Fitting a nanobody to the helices of FliT

A surface that mixes hydrocarbon with charge poses a chemical problem: a binder must cover the nonpolar groups without leaving polar ones buried and unpartnered. This largely helical site on protein FliT from Neptunomonas was such a surface, with isoleucines lying among acidic, basic and amide side chains. All structures and binding outcomes here were computed, and none was measured.

The target sequence was: MLAIIKQVFDITQEINQLCLNNEWQKIEQLQANRAQLIQQAEQLSIPDNESSSLEIDRLIREIQKTDALMMPKITQQIQALANERKKATQGAKMTKAYQST

The starting nanobody was: QVQLVESGGGLVQAGASLRLSCAASGSGVRSIMATMGWYRQAPGKQRELVAAIIGPYGSANYADSVKGRFTISRDRAKNMVYLQMNSLKPEDTAVYYCNFTLPTDFGLEESWGQGTQVTVSS

The two are predicted to dock like this:
């Protein structure tokens, strides 16, 4: 569990850096890689007495915090691409993410 | 999409207890990446975090104003989250909202309940 969640955290930090630098091309592949790791982690058993339990929960919280900061920018970029497609065909409206701090 | 239904609000006197319940249903409700929590909003104030429960082991986080009085808990088998509110104060008067947050490939999925009113009389 811990090793996979550390990889998810590292990918999340990389996506955030790419968002801050407006480097969108790698983000789709990194999101796919992250999703696969999360799915692998969800297939694992959750032992009642794991010594890493607090660190796992802490890393998941940090992933959530980073996502809350970066997802509005990613959503705006998706909306911009959807608007360009709408000039050729009808497109879908972007979704709004709620932020809490 | 996750649907949330709150219950357990009401009118009580200061020093009393209430237990709020949130029933969750839909895709991703049991994800290890999910956060569930309680927010509250008093009239004329901004919505504030009260308590959150995160991760597969259920680590809890509390606002300073409720530490030692409120306890968040989770029943994963029933997809339920609870807020036990003890030693209630008039300052706790608010609409309490259940929240669910899940990161996905397409963004941050967030769901809110309809809210349940808690009123604490002095």
């Amino acid at each position: 569990m811990l090793a996979i969640i550390k990889q998810v955290f590292d990918i999340t930090q990389e996506i955030n850096q790419l968002c801050l630098n407006n480097e969108w091309q790698k983000i789709e592949q990194l999101q796919a890689n992250r999703a696969q790791l999360i799915q692998q982690a969800e297939q694992l058993s959750i032992p009642d007495n794991e010594s890493s339990s607090l660190e796992i929960d802490r890393l998941i919280r940090e992933i959530q915090k980073t996502d809350a900061l970066m997802m509005p920018k990613i959503t705006q970029q998706i909306q911009a691409l959807a608007n360009e497609r709408k000039k050729a065909t009808q497109g879908a409206k972007m979704t709004k993410a709620y932020q809490s701090t | 999409q996750v649907q949330l239904v709150e219950s357990g609000g009401g009118l009580v006197q200061a020093g009393a207890s209430l237990r709020l319940s949130c029933a969750a249903s839909g895709s991703g409700v049991r994800s290890i990446m999910a956060t569930m929590g309680w927010y509250r909003q008093a009239p004329g104030k901004q919505r504030e975090l009260v308590a959150a429960i995160i991760g597969p082991y259920g680590s809890a986080n509390y606002a300073d104003s409720v530490k030692g009085r409120f306890t968040i808990s989770r029943d994963r088998a029933k997809n339920m989250v609870y807020l036990q509110m003890n030693s209630l104060k008039p300052e706790d008067t608010a609409v309490y909202y259940c929240n669910f947050t899940l990161p996905t490939d397409f963004g941050l999925e967030e769901s809110w309940g309809q809210g349940t009113q808690v009123t604490v009389s002095s």

Numbering ran sequentially along each chain, not by an antibody scheme. Residues of FliT are marked as target residues, and all others belong to the nanobody, whose binding loops are CDR1, CDR2 and CDR3.

The first mutant changed Ile32 to Leu in CDR1 and Thr101 to Asn in CDR3. Ile32 lay against target Met1, Ala41 and Glu42, with a backbone hydrogen bond to the glutamate, while Thr101 grazed target Gln64. After these substitutions, predicted affinity was about level with the start, which remained the best design so far. The contacts were unchanged, suggesting that both exchanges were conservative here.

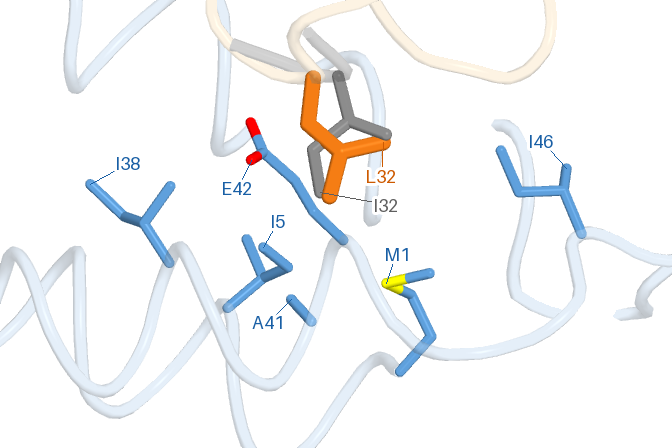
Ile32 to Leu, with the old side chain gray, the new one orange, and target residues including Met1, Ala41 and Glu42 blue. Here and below, any dashes link polar atoms that lie close in one sampled model; only those that persist from model to model count as bonds in the text.

Ala34 to Asp altered a CDR1 residue that only brushed target Gln64. Introducing it lowered predicted affinity, and the mutant could not be placed reliably on the target. A carboxylate may have been too large, or too costly to strip of water, at this position.

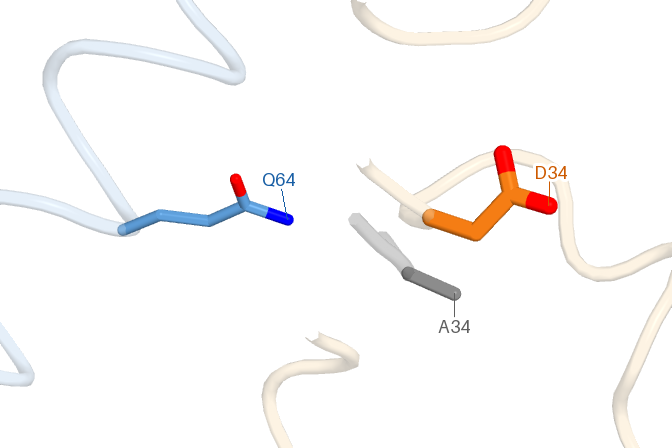
Ala34 to Asp, beside target Gln64.

Ser31 to Arg in CDR1 came with Gly58 to Leu in CDR2. Ser31 hydrogen-bonded to target Glu42, and Gly58 made a backbone hydrogen bond to target Asp57. Computationally, this mutant bound less favorably than the start, with no dependable binding geometry. Arginine might seem to suit a glutamate, but either bulky replacement could have disturbed a close polar contact.

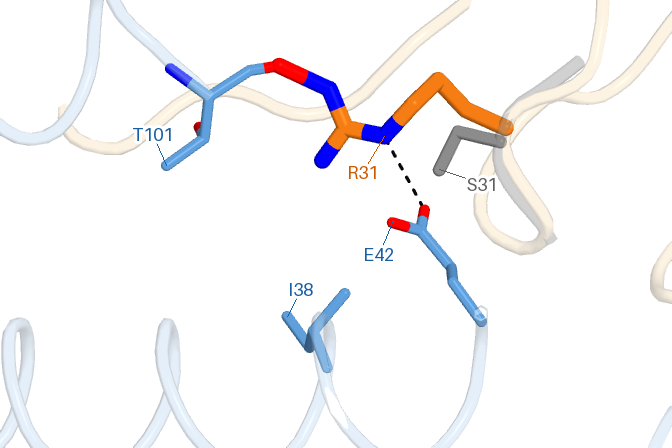
Ser31 to Arg, with target Ile38, Glu42 and Thr101.

Met33 to Phe in CDR1 was paired with Pro103 to Val in CDR3. Met33 rested on target Ile38, Ile60 and Ile63, and Pro103 on target Gln64. Predicted affinity increased, and this became the best design so far. Phe33 kept a backbone hydrogen bond to target Gln64 and spread across target Ile5, Ile38, Ala41, Glu42 and Ile60, while Val103 met target Ile63 and Gln64. Fuller coverage of the nonpolar patch probably helped, though neither substitution could be credited alone.

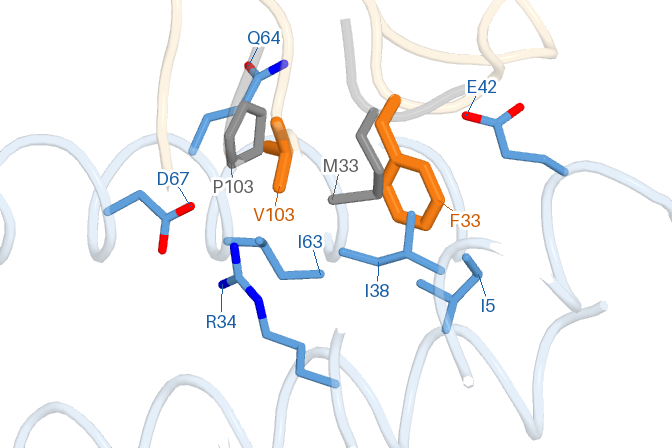
Met33 to Phe and Pro103 to Val, with target Ile5, Ile38, Ile63 and Gln64.

The next mutant combined Thr35 to Asp in CDR1 with Val103 to Glu and Thr104 to Asp in CDR3. Thr35 hydrogen-bonded to target Gln64, Val103 touched target Ile63 and Gln64, and Thr104 had a backbone hydrogen bond to target Arg34. After these substitutions, the binder showed a large predicted loss in affinity and no reliable pose. Three new carboxylates near nonpolar surface and target Asp67 were plausibly hard to accommodate.

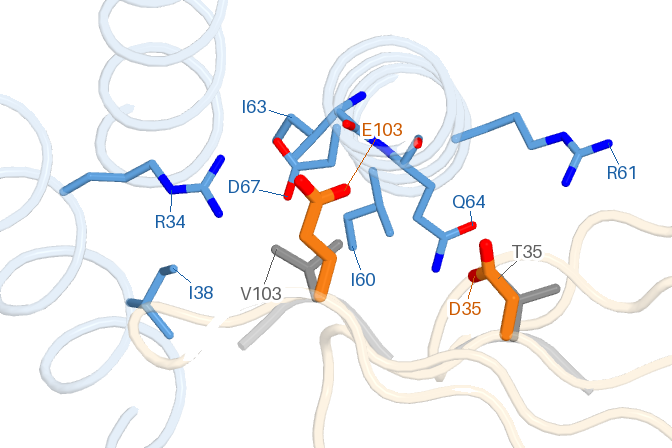
Val103 to Glu and Thr35 to Asp, laid onto the earlier design's pose, with target Ile63, Gln64 and Asp67.

Ile32 to Phe, Tyr57 to Gln and Val103 to Asp involved all three loops. Ile32 touched target Met1, Ala41 and Ile46; Tyr57 lay along target Ile46, Glu50, Ser53, Ile56 and Asp57; and Val103 met target Ile63 and Gln64. Introducing the three sharply lowered predicted affinity and left the pose uncertain. Crowding at 32, loss of the ring at 57 or charge at 103 could each have contributed.

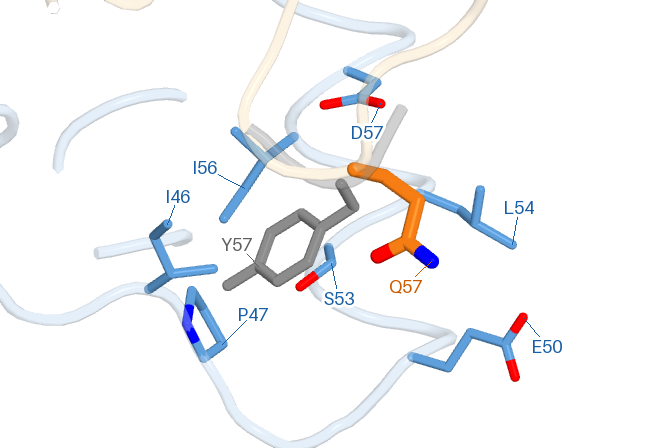
Tyr57 to Gln, with target Ile46, Glu50, Ser53, Ile56 and Asp57.

Thr104 to Leu replaced the residue that made a backbone hydrogen bond to target Arg34. Computationally, the mutant bound more favorably and became the best design so far. Leu104 gave up that bond and settled against target Ile38, while neighboring Asp105 gained a hydrogen bond to target Gln31. Added nonpolar contact or a better-seated loop may have explained the gain.

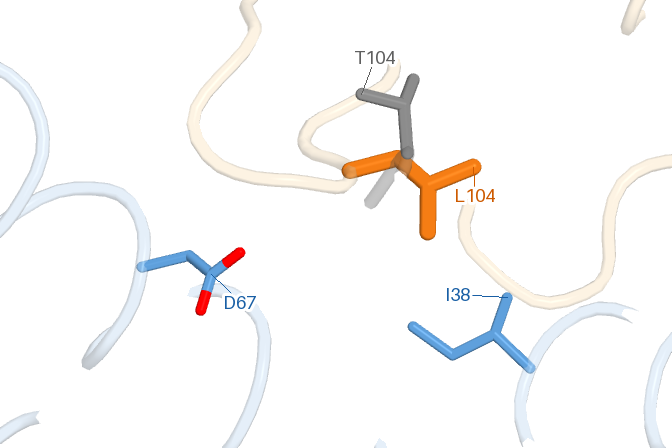
Thr104 to Leu, with target Ile38 and Asp67.

Ile54 to Thr shortened a CDR2 side chain that leaned on target Arg61. Predicted affinity was roughly maintained, and the mutant was not adopted. Threonine still reached the arginine, so the larger isoleucine seemed dispensable.

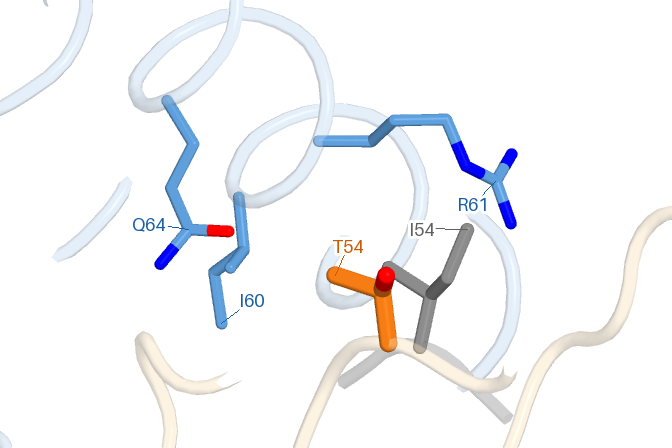
Ile54 to Thr, with target Ile60, Arg61 and Gln64.

Ile54 to Thr then returned with Thr101 to Ile and Leu102 to Val. Ile54 touched target Arg61, but neither CDR3 residue had a steady target contact. After these substitutions, the binder showed a predicted gain in affinity, and all three were carried forward. Thr54 touched target Ile60 and Arg61, and Ile101 reached target Gln64. Phe33 traded target Ile63 for target Ile5, Val8 and Ala41, while Leu104 eased away from target Ile38. Since Thr54 alone had been neutral, the gain probably required one or both CDR3 changes.

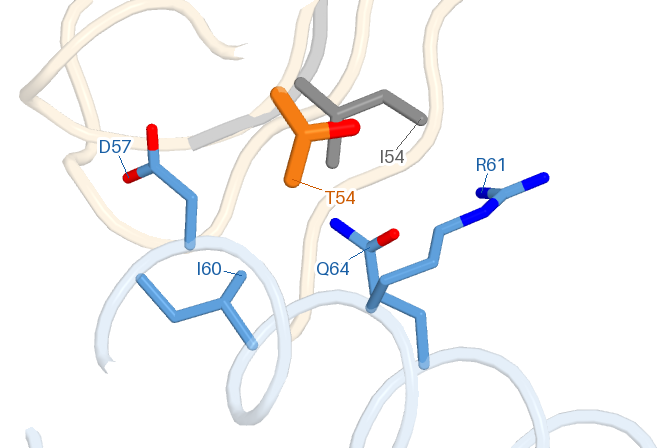
Ile54 to Thr, with target Asp57, Ile60, Arg61 and Gln64.

Phe33 to Ile was paired with Leu108 to Ile in CDR3. Phe33 covered target Ile5, Val8, Ile38, Ala41, Glu42 and Ile60, while Leu108 touched target Gln64 and Ala68 and made a backbone hydrogen bond to target Asp67. Introducing the pair greatly lowered predicted affinity. Ile33 kept only the target isoleucines, Ile108 kept only target Ala68, and both positions lost their backbone hydrogen bonds. Side chains branching close to the backbone apparently fitted less well, despite remaining hydrophobic.

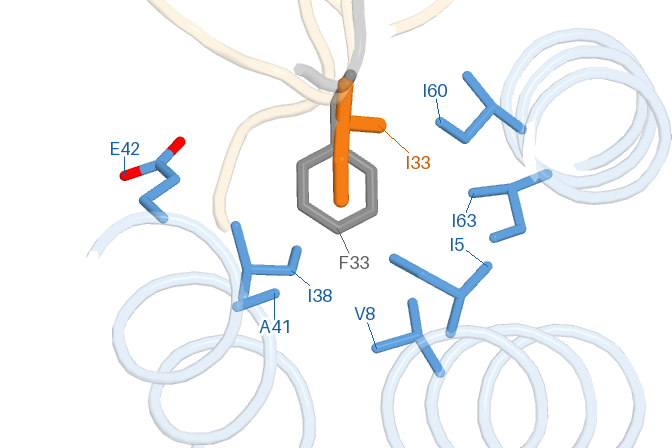
Phe33 to Ile, with target Ile5, Val8, Ile38 and Ile60.

Ala34 to Leu, Ser59 to Ile and Gly107 to Tyr enlarged one residue in each loop. Ser59 hydrogen-bonded to target Asp57, Ala34 grazed target Gln64, and Gly107 skimmed target Arg34, Asp67 and Met71. Computationally, this mutant bound far less favorably than the best design so far. Ile59 reached target Arg58 and Tyr107 met target Met71 and Ile74, but the serine's side-chain hydrogen bond was gone and Leu34 gained nothing. The added contacts may not have repaid the lost bond or possible crowding.

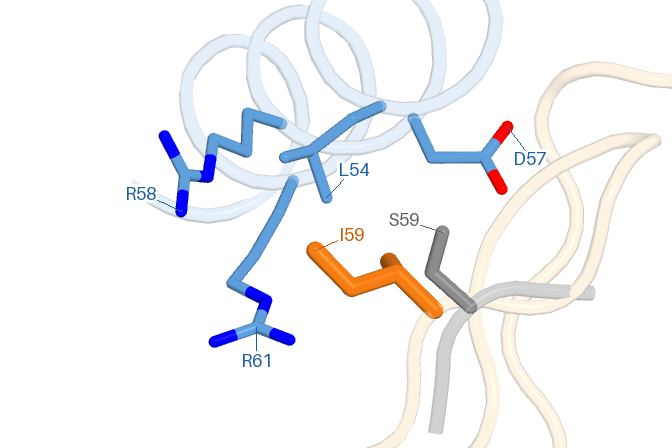
Ser59 to Ile, with target Leu54, Asp57, Arg58 and Arg61.

Another mutant combined Ile32 to Leu, Tyr57 to Phe and Gly107 to Asp. Ile32 touched target Met1 and Ala41, Tyr57 lay by target Ile46, Glu50 and Ile56, and Gly107 skimmed target Asp67 and Met71. Predicted affinity decreased steeply. Leu32 and Phe57 kept and extended the old contacts, but Phe33 lost target Val8 and Ala41, and Ile101 lost target Gln64. Because Leu32 had been tolerated earlier, suspicion fell on the new charge at 107 or the missing hydroxyl at 57.

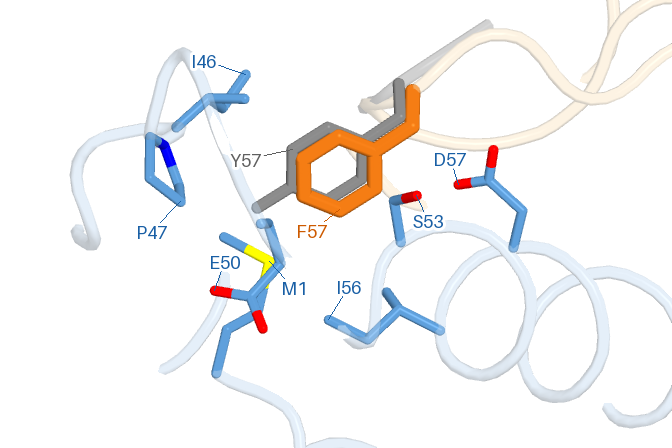
Tyr57 to Phe, with target Ile46, Pro47, Glu50 and Ile56.

Leu104 to Pro changed a residue that by then only brushed target Arg34 and Ile38. After the substitution, the binder showed a predicted loss in affinity. Pro104 still grazed target Ile38, but Val103 lost target Asp67 and Pro56 lost target Ile60. Proline's restricted backbone may have altered how the loops sat.

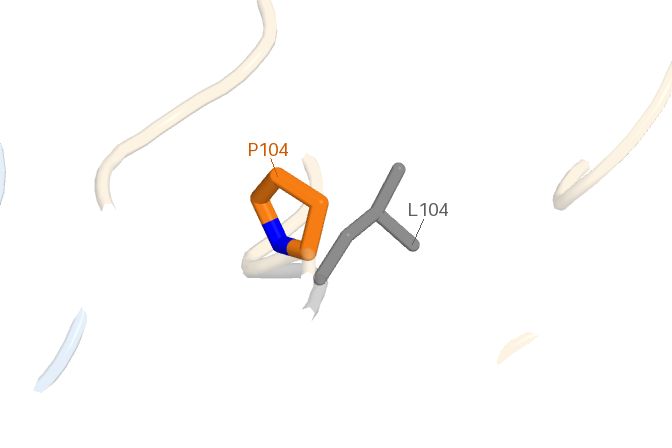
Leu104 to Pro, with no target residue close enough to be drawn.

Phe33 to Tyr came with Ala34 to Met. Phe33 covered the patch around target Val8, Ile38 and Ile60, while Ala34 lightly touched target Gln64. Introducing both lowered predicted affinity by a wide margin. Tyr33 kept most contacts but lost target Val8, and Met34 merely brushed target Ile60 and Gln64. These small differences did not explain so large a loss, although a buried hydroxyl or crowding at 34 might have.

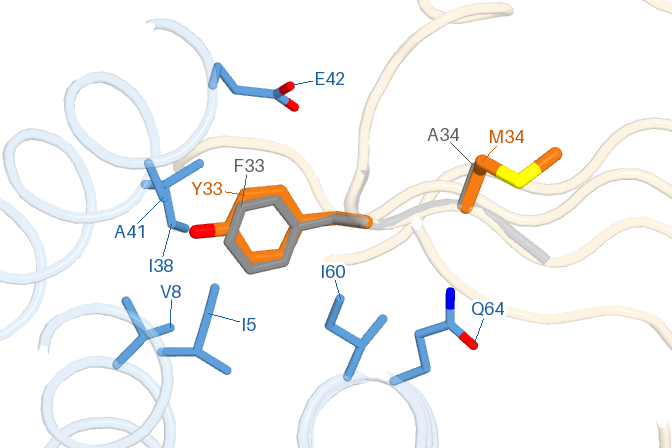
Phe33 to Tyr and Ala34 to Met, with target Val8, Ile38, Ile60 and Gln64.

Thr54 to Lys replaced a residue resting on target Ile60 and Arg61. Computationally, the mutant bound much less favorably than the best design so far. Lys54 held no steady target contact, and the packing of Ile32 and Phe33 shifted. A long, positive side chain was probably ill suited to a place beside arginine.

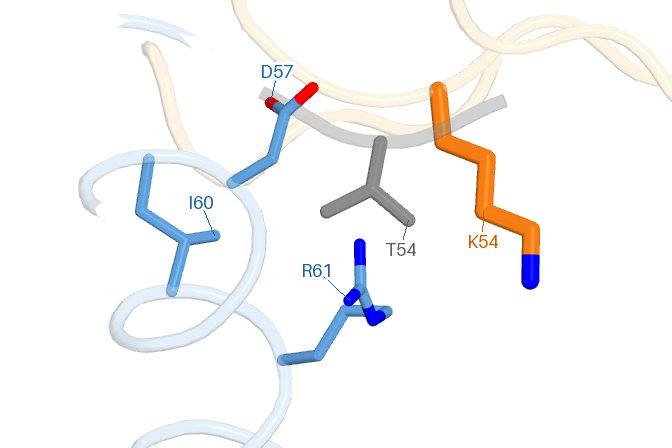
Thr54 to Lys, with target Asp57, Ile60 and Arg61.

Phe33 to Tyr was next combined with Pro56 to Ala and Tyr57 to Ser. Phe33 occupied the nonpolar patch, Pro56 touched target Ile46, Ile56 and Ile60, and Tyr57 covered target Ile46, Ile56 and their polar neighbors. Predicted affinity decreased greatly, and no trustworthy pose emerged. Shrinking both CDR2 residues probably removed useful packing, and the hydroxyl at 33 may have added a penalty.

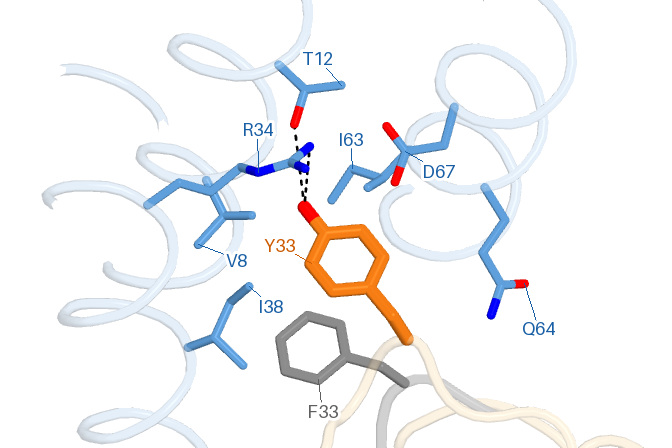
Phe33 to Tyr, with target Val8, Thr12, Ile38 and Ile63.

Asp105 to Tyr changed a CDR3 residue that touched target Ala35 and hydrogen-bonded to target Gln39. After the substitution, predicted affinity was about equal to that of the best design so far, which was retained. Tyr105 kept target Ala35 but lost the hydrogen bond, suggesting that the bond was worth little or that the ring compensated.

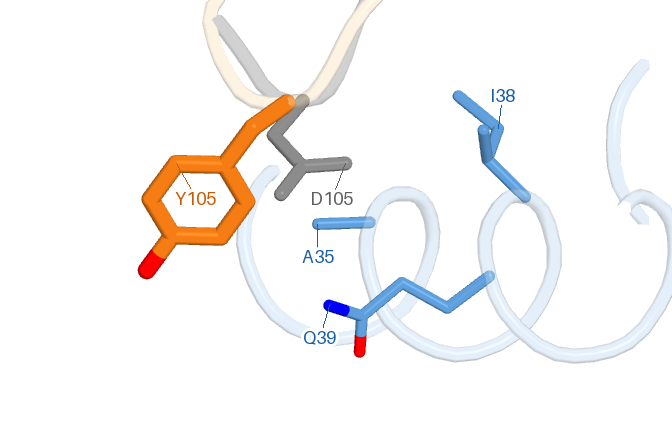
Asp105 to Tyr, with target Ala35, Ile38 and Gln39.

The best design overall carried Met33 to Phe, Ile54 to Thr, Thr101 to Ile, Leu102 to Val, Pro103 to Val and Thr104 to Leu. It was predicted to bind far better than the start, and its interface was modelled with confidence.

Its sequence was: QVQLVESGGGLVQAGASLRLSCAASGSGVRSIFATMGWYRQAPGKQRELVAAITGPYGSANYADSVKGRFTISRDRAKNMVYLQMNSLKPEDTAVYYCNFIVVLDFGLEESWGQGTQVTVSS

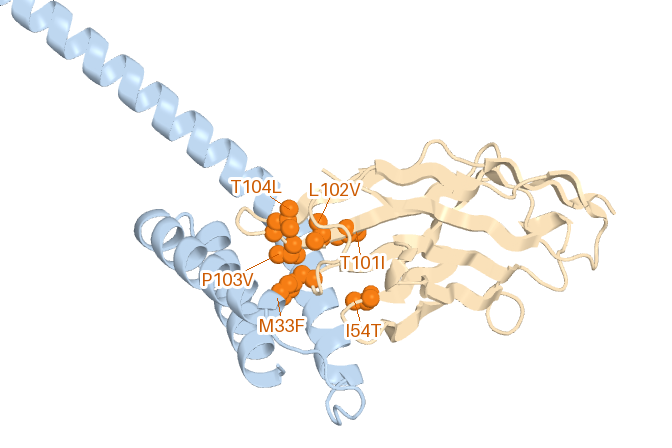
The final complex, with the target pale blue, the binder pale orange and side chains that differ from the start as orange spheres.

Taken together, the predictions favored well-shaped nonpolar contacts bordered by hydrogen bonds. The best combination placed phenylalanine at 33 over the patch around target Ile38 and Ile60, an aliphatic residue at 32, and Pro56 and Tyr57 against target Ile46 and Ile56. In CDR3 it used aliphatic residues at 101 through 104 and at 108, with Ile101, Val103 and Leu108 gathered around target Gln64. Small hydroxyl residues supplied polar partners: Ser31 for target Glu42, Thr35 for target Gln64 and Ser59 for target Asp57. Position 54 accepted isoleucine or threonine, and 105 accepted aspartate or tyrosine.

The predictions most directly disfavored aspartate at 34, lysine at 54 and proline at 104, each tested alone. Combined mutants argued more tentatively against acidic residues at 35, 103, 104 and 107, bulk at 31, 34, 58 and 59, isoleucine or tyrosine at 33, and smaller side chains at 56 and 57.